Side-chain swaps in a minibinder against a PqqD family chaperone

The target was the HPr-rel-A system PqqD family peptide chaperone from Alphaproteobacteria. All structures and binding effects here were predicted by computation, and none was measured.

Target sequence: MTQKIRRNDDVFTAPVDGTILLLNAETGSYHGLSPVASRIWELLADPTDETALVSQLLAEFAVTPEQCAREVTDFLAALRARGLIDET

Starting binder: DLSLKEKFKELLENEPIREILKMVYDQFFKKRYEKKKEDDSLLSGPPIYYISREEFISALEEIAKNSDLPEDYKEAAIDFIEVLKQLQ

Co-folded model of the target and the binder:
């Protein structure tokens, strides 16, 4: 079964001028996302898998599938390392 | 009796709170997200930046001391600092 990725329930989202700020209520930490990274975070509002994220981004942005998959994988790893997402 | 998470959520609905969060964003992240011309990545360089709870509190303390800001902004910063100090 493909793992579903979801936002951590302790993370609060605040939109700012086309980007997103993430506030972790457990740690008090403050994160800023780049514009396209903010779009990925918006797509995580519902649990999804990495393949669905890549497919959606390929439909929205002019990027090769290989570059998109690589960058999404690295970004999700960064979110996971910071406790910002969970898997079901 | 409100949990710390509920207090955090209520604060984030306050317009002065959102404005001071933008000020923190501008201080720490805005310049770092300015895209370099040679950076063709989908996510634009580093897709996420982070500051610690302690750095966040320090930034809010500077806002609370700034005589050029409206009093409700300074009060919002103080209220946010108090909630952040209750987190571990």
């Amino acid at each position: 079964m493909t793992q579903k990725i979801r936002r951590n329930d302790d993370v609060f989202t605040a939109p700012v001028d086309g980007t997103i700020l993430l506030l972790n209520a457990e740690t008090g930490s403050y994160h800023g996302l780049s514009p396209v990274a903010s779009r990925i975070w918006e797509l995580l509002a519902d649990p999804t898998d990495e393949t669905a994220l890549v497919s959606q981004l390929l439909a929205e942005f002019a990027v090769t599938p290989e570059q998109c998959a690589r960058e999404v994988t690295d970004f999700l790893a960064a979110l996971r390392a910071r406790g910002l997402i969970d898997e079901t | 009796d409100l949990s710390l998470k509920e207090k955090f959520k209520e604060l984030l609905e306050n317009e002065p709170i959102r404005e001071i969060l933008k000020m923190v964003y501008d201080q720490f992240f805005k310049k770092r997200y300015e895209k370099k011309k040679e950076d063709d990545s989908l996510l634009s360089g580093p897709p996420i930046y982070y500051i610690s709870r302690e750095e966040f509190i320090s930034a809010l303390e500077e806002i609370a001391k700034n005589s050029d800001l409206p009093e409700d902004y300074k009060e919002a910063a103080i209220d946010f600092i108090e909630v952040l100090k209750q987190l571990q």

The 88-residue binder had four helices and a short strand. The backbones of its Pro47, Tyr49 and Ile51 hydrogen bonded to those of target Ser34, Gly32 and Tyr30. Binder helix 2 laid Tyr25, Phe29 and Tyr33 over the target's strands, while helix 1 covered target Phe12. A binder loop set Leu42 and Leu43 against the target's helices around Val36 and Phe75. Each variant was compared with the parent, the best design up to that point. Swaps always name binder residues.

1. Ser41Leu + Ile51Val changed a loop serine that grazed target Gln67 and Glu71, and an isoleucine resting on target Tyr30. The pair was predicted to destabilize the complex. Leu41 made only glancing contact, and Val51 kept its backbone bond but lost the packing, which may have contributed.

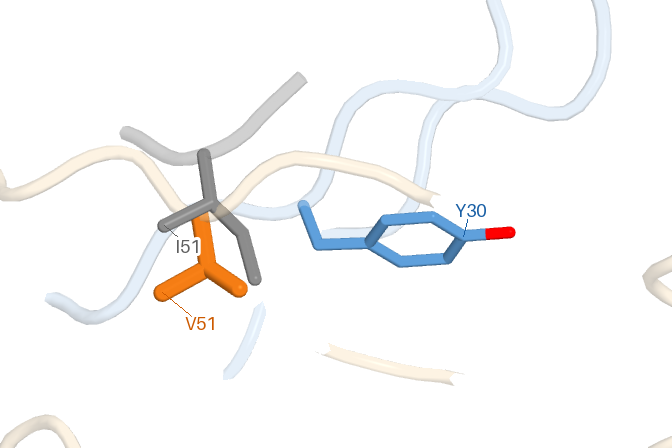
Ile51Val beside target Tyr30, with the old side chain gray, the new one orange and the target blue. In every panel, a dashed line is a polar contact in that particular model; a bond that most other predictions lack is treated as absent in the text.

2. Arg18Leu replaced a helix 2 arginine that brushed target Pro15. The predicted complex became less stable. Leu18 found no lasting partner, and binder Leu21 and Val24 lost contacts with target Tyr30, suggesting an indirect effect on how the helix sat.

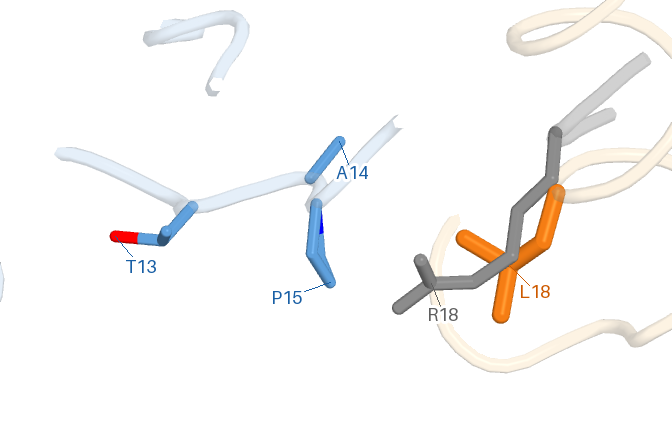
Arg18Leu with target Thr13, Ala14 and Pro15.

3. Phe29Asn + Leu42Glu removed a ring lying across target Tyr30, His31 and Gly32, and a leucine nestled among target Val36, Phe61, Val63 and Cys68. Destabilization was predicted. Neither replacement held a steady contact, probably because polar groups gain little by trading water for largely nonpolar surroundings.

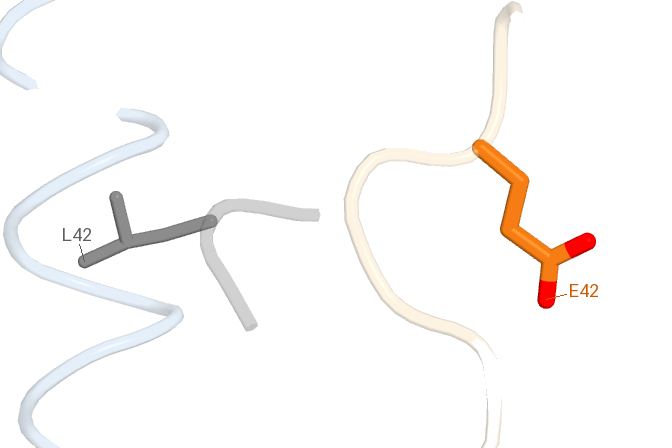
Leu42Glu, with the old binder overlaid on the new pose.

4. Phe8Lys + Tyr33Phe altered two aromatic residues. Phe8 had touched target Phe12, Leu23 and Ala25, while Tyr33 had hydrogen bonded to the backbone of target Gly32 and Ser34. Predicted stability was essentially unchanged, and the parent stayed. Lys8 touched only Phe12. Phe33 still lay along target residues 32 to 34, suggesting that the hydroxyl was dispensable.

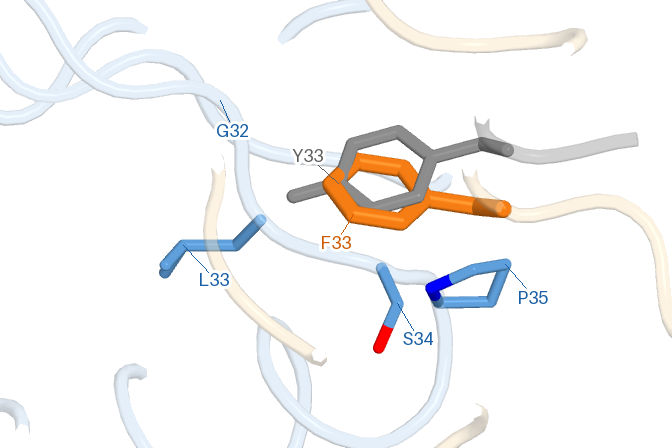
Tyr33Phe with target Gly32, Leu33, Ser34 and Pro35.

5. Arg18Lys + Tyr33Trp exchanged the arginine near target Pro15 and the tyrosine bonded to target Gly32 and Ser34. The complex was predicted to be about as stable as before. Lys18 had no steady contact. Trp33 lost the hydrogen bonds but reached target Pro35, so broader packing may have compensated.

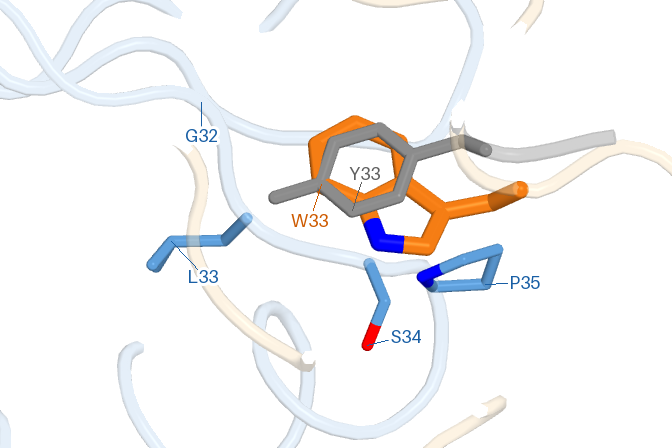
Tyr33Trp with target Gly32 through Pro35.

6. Leu43Tyr + Pro47Lys replaced a leucine set against target Val36, Ala37, Glu71 and Phe75, and a proline also touching Phe75. Little change in stability was predicted. Tyr43 only skimmed Val36, while Lys47 kept the backbone pairing with target Ser34 and added contacts there, perhaps offsetting the loss.

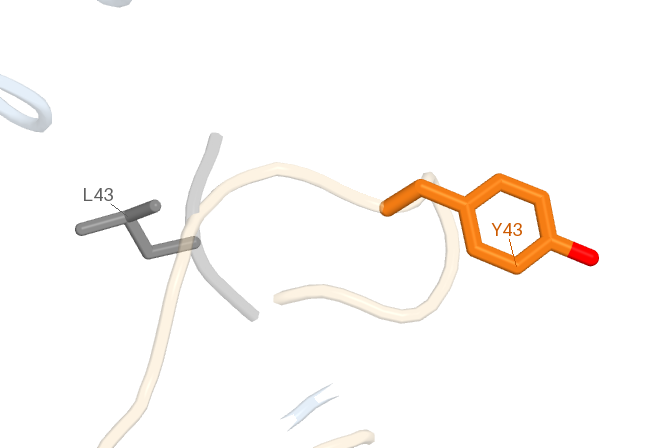
Leu43Tyr, with the old binder superimposed on the new pose.

7. Tyr33Phe + Tyr49Leu removed the hydroxyl bonded to target Gly32 and Ser34, and replaced a strand tyrosine that met Gly32 through its backbone. This variant was predicted to stabilize the complex and became the parent. Phe33 kept its packing and Leu49 its backbone bond, while binder Tyr25 gained contacts with target Val16 and Leu33. Helix 2 may have settled more favorably, but neither swap was tested alone.

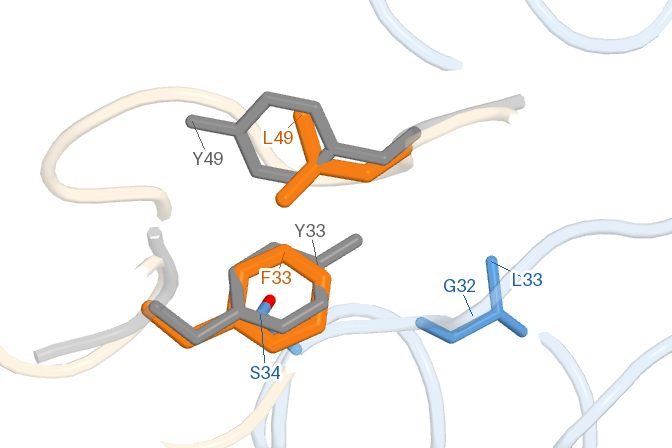
Tyr33Phe + Tyr49Leu with target Gly32, Leu33 and Ser34.

8. Asp40Tyr + Pro47Thr changed an aspartate at the fringe of target Ala62, Val63 and Gln67, and the proline contacting target Ser34 and Phe75. Together they were predicted to destabilize the complex. Thr47 preserved both contacts, whereas Tyr40 held none. An exposed aromatic ring may have suited the loop poorly, though the local contacts gave no clear explanation.

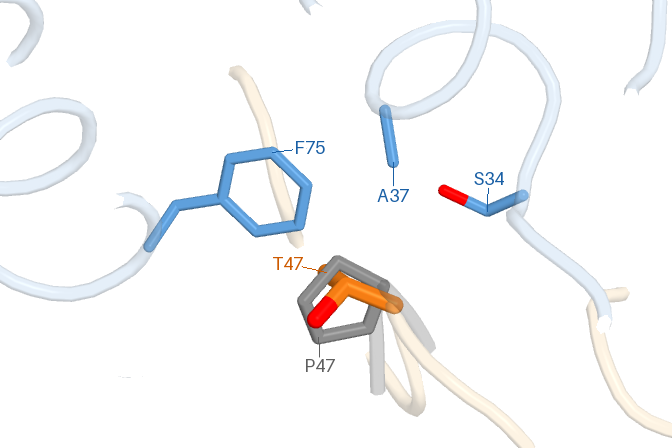
Pro47Thr with target Ser34, Ala37 and Phe75.

9. Phe8Met replaced a helix 1 ring that now touched target Phe12 and Leu23. The swap was predicted to stabilize the complex and was carried forward. Met8 touched only Phe12, so added contact could not explain the gain. A flexible nonpolar chain may simply have fitted more comfortably there.

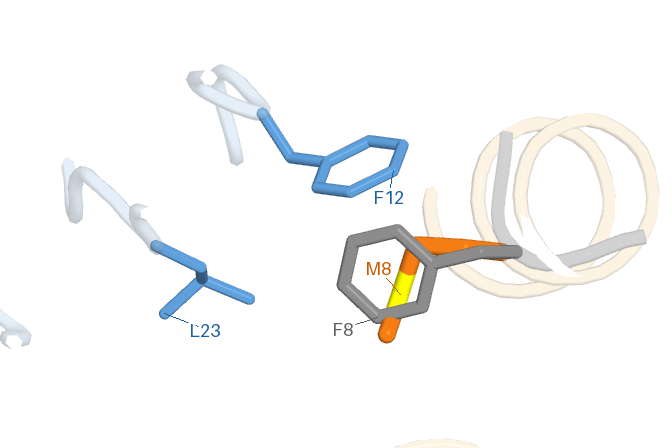
Phe8Met with target Phe12 and Leu23.

10. Phe56Leu shrank a helix 3 side chain spanning target Leu23 and Tyr30. Predicted stability hardly moved, and Phe56 was retained. Leu56 kept only the Tyr30 contact, suggesting that a smaller hydrophobic group was adequate.

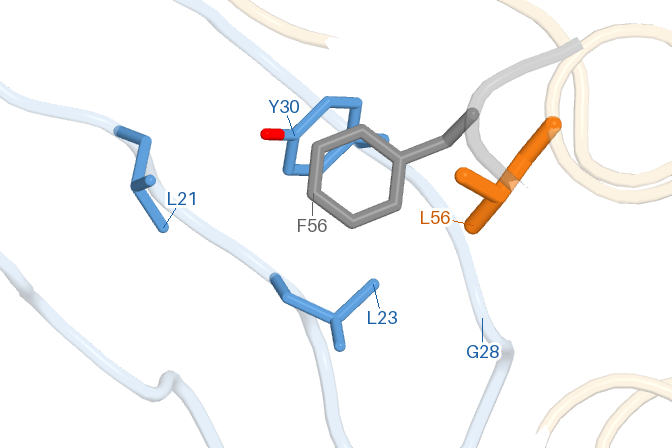
Phe56Leu with target Leu21, Leu23, Gly28 and Tyr30.

11. Lys22His replaced a lysine lying against target Asp17. A less stable complex was predicted. His22 touched target Val16 instead. Histidine is shorter and mostly uncharged at neutral pH, so it probably gave up an attraction to the aspartate, with which Lys22 had formed a salt bridge in the starting design.

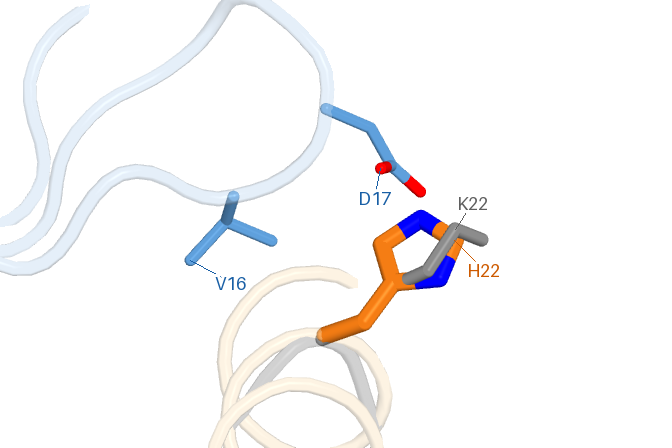
Lys22His with target Val16 and Asp17.

12. Phe33Met + Ile51Leu exchanged the ring over target Gly32, Leu33 and Ser34, and the isoleucine on target Tyr30. The predicted effect was roughly neutral, and neither was kept. Met33 covered the same residues, while Leu51 retained only its backbone bond. A new backbone bond between binder Arg53 and target Gly28 may have helped balance the lost packing.

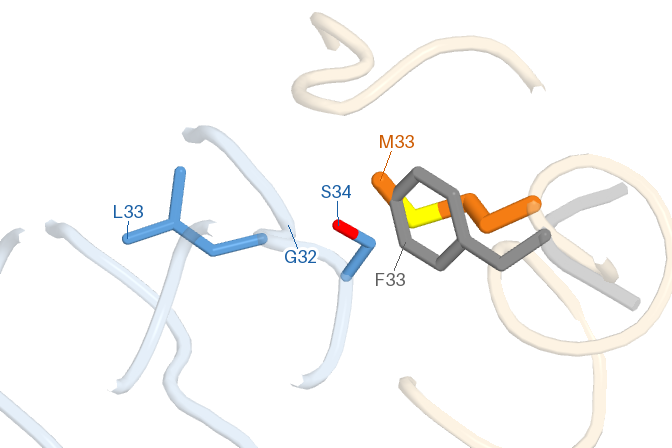
Phe33Met with target Gly32, Leu33 and Ser34.

13. Phe29His + Phe33Met changed neighboring rings that together covered target Leu21 and target residues 31 to 34. The swaps were predicted to destabilize the complex. Neither new side chain stayed in contact. Since Met33 had packed well in variant 12, the more polar His29 was the likelier cause, although it was not isolated.

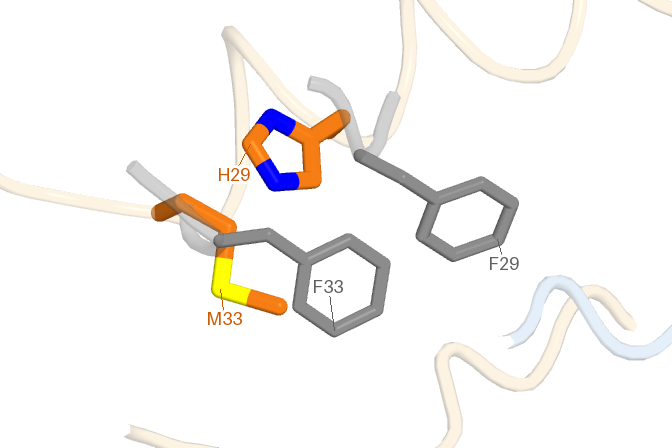
Phe29His + Phe33Met, with the old binder overlaid on the new pose.

14. Lys9Arg replaced a lysine leaning on target Phe12. It made no appreciable difference to predicted stability. Arg9 leaned on the same ring, presumably because both residues offer a hydrocarbon stem beneath a positive tip.

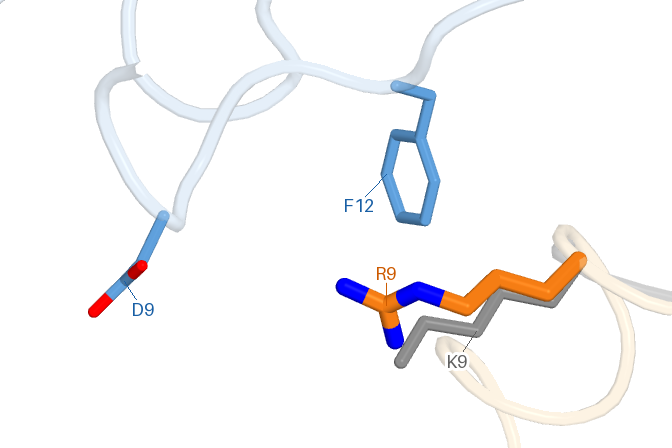
Lys9Arg with target Asp9 and Phe12.

15. Asp40Val + Leu43Lys altered the aspartate skirting target Val63 and Gln67, and the leucine seated among target Val36, Ala37, Ile40, Glu71 and Phe75. Predicted stability fell. Neither replacement engaged the target steadily, and binder Leu42 lost touch with target Phe61. The mostly hydrophobic patch probably disfavored a charged lysine, though losing Asp40 could also have mattered.

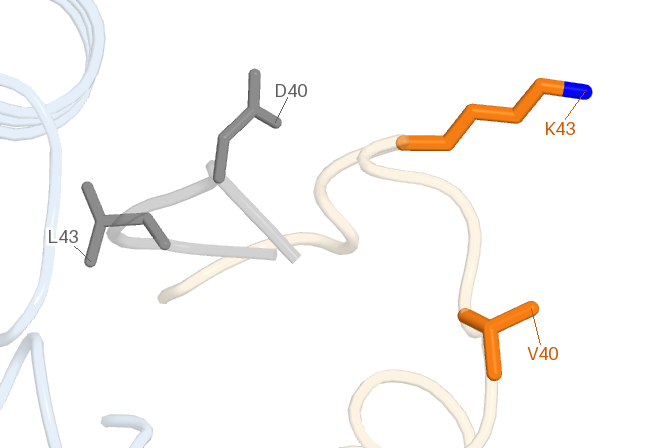
Asp40Val + Leu43Lys, with the old binder superimposed on the new pose.

16. Leu42Phe + Pro47Ala changed the leucine against target Val36, Phe61 and Val63, and the proline at target Ser34 and Phe75. The variant was predicted to be about as stable as the parent, which stayed. Ala47 preserved the proline's contacts, and Phe42 reached further, including to target Leu57, Cys68 and Val72. The pocket apparently had room for a ring, without an evident benefit.

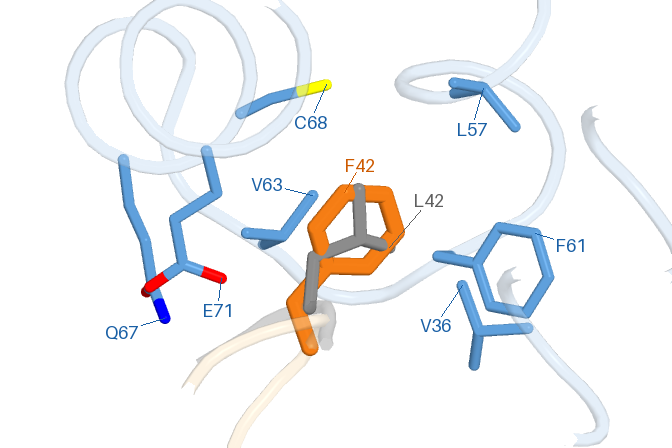
Leu42Phe with target Val36, Leu57, Phe61, Val63, Gln67, Cys68 and Glu71.

17. Tyr25Val + Ile48Asp replaced a tyrosine that covered target Val16, Thr19 and Leu21 and bonded to the target's Leu33 backbone, along with an isoleucine touching target His31, Leu33, Phe75 and Arg82. The pair was predicted to destabilize the complex severely. Val25 reached only Val16, Asp48 traded its packing for a salt bridge to Arg82, and binder Pro47 lost its backbone bond to target Ser34. The charge pair probably could not repay so much lost packing, but each swap's share was unknown.

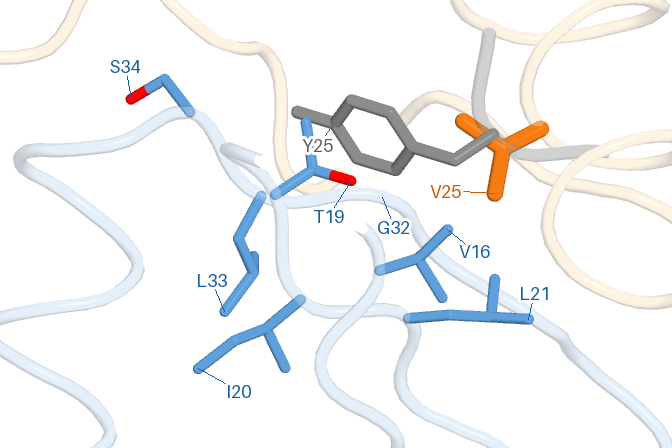
Tyr25Val with target Val16, Thr19 through Leu21, and Gly32 through Ser34.

18. Lys9Gln removed the charge from the residue resting on target Phe12. The prediction showed no real change in stability, and Lys9 remained. Gln9 only grazed the ring, suggesting that neither this contact nor the charge contributed much.

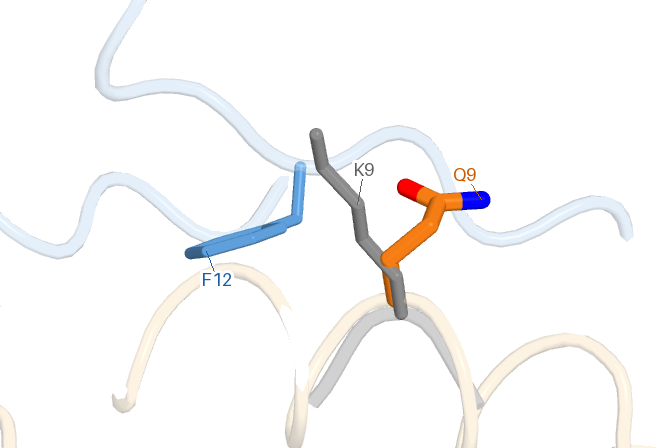
Lys9Gln with target Phe12.

19. Pro47Gly + Arg53Glu changed the proline at target Ser34 and Phe75, and a helix 3 arginine lying on target Tyr30. The swaps were predicted to stabilize the complex, and both were kept. Gly47 lost Phe75 but held its backbone bond. Glu53 touched target Gly28 and hydrogen bonded to Tyr30, while binder Lys5 gained a salt bridge to target Glu26. The new polar contacts, a more flexible loop, or both may have been responsible.

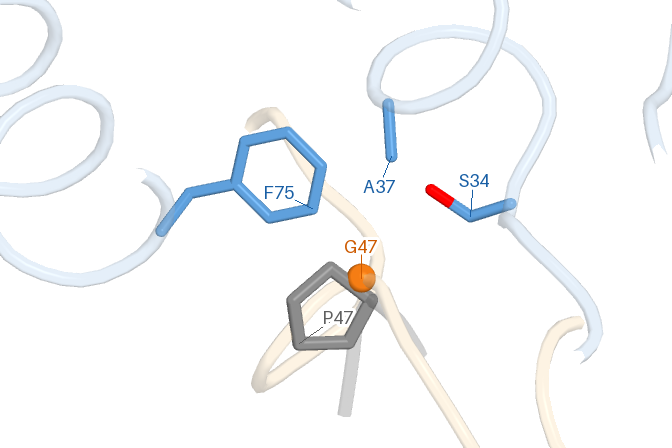
Pro47Gly with target Ser34, Ala37 and Phe75.

Variant 19 was the best design overall. It carried Phe8Met + Tyr33Phe + Pro47Gly + Tyr49Leu + Arg53Glu, and its confidently modelled complex was predicted to be far more stable than the starting one.

Final binder: DLSLKEKMKELLENEPIREILKMVYDQFFKKRFEKKKEDDSLLSGPGILYISEEEFISALEEIAKNSDLPEDYKEAAIDFIEVLKQLQ

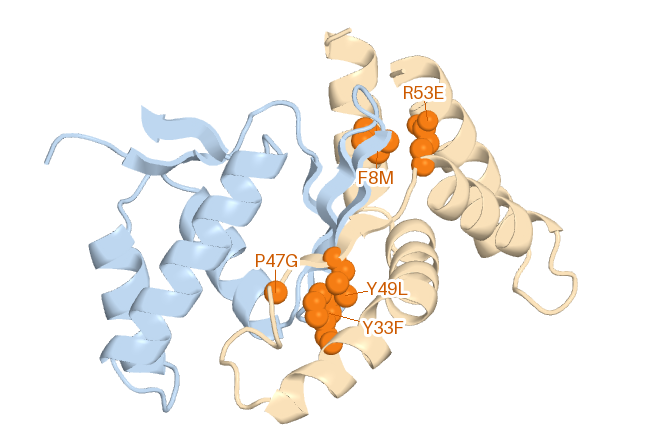
The final complex, with the target pale blue, the binder pale orange and side chains that differ from the start as orange spheres.

The predictions favored a binder that paired its backbone at positions 47, 49 and 51 with target Ser34, Gly32 and Tyr30, and surrounded that pairing with nonpolar packing. On the binder, this meant aromatic rings at 25 and 29, isoleucine at 48 and 51, and hydrophobic loop residues at 42 and 43, although much of the evidence came from paired swaps. Lysine was preferred to histidine at 22, facing target Asp17, and methionine to phenylalanine at 8. Binder Phe33 with Leu49, and Gly47 with Glu53, were favored as pairs. Binder positions 9, 33, 47 and 56 allowed some variety.

The predictions disfavored variants with charges at binder positions 42, 43 or 48, a polar residue at 29, a small one at 25, or hydrophobic replacements for the peripheral Arg18 and Asp40. Matching each patch's chemistry appeared to matter more than enlarging the contact surface.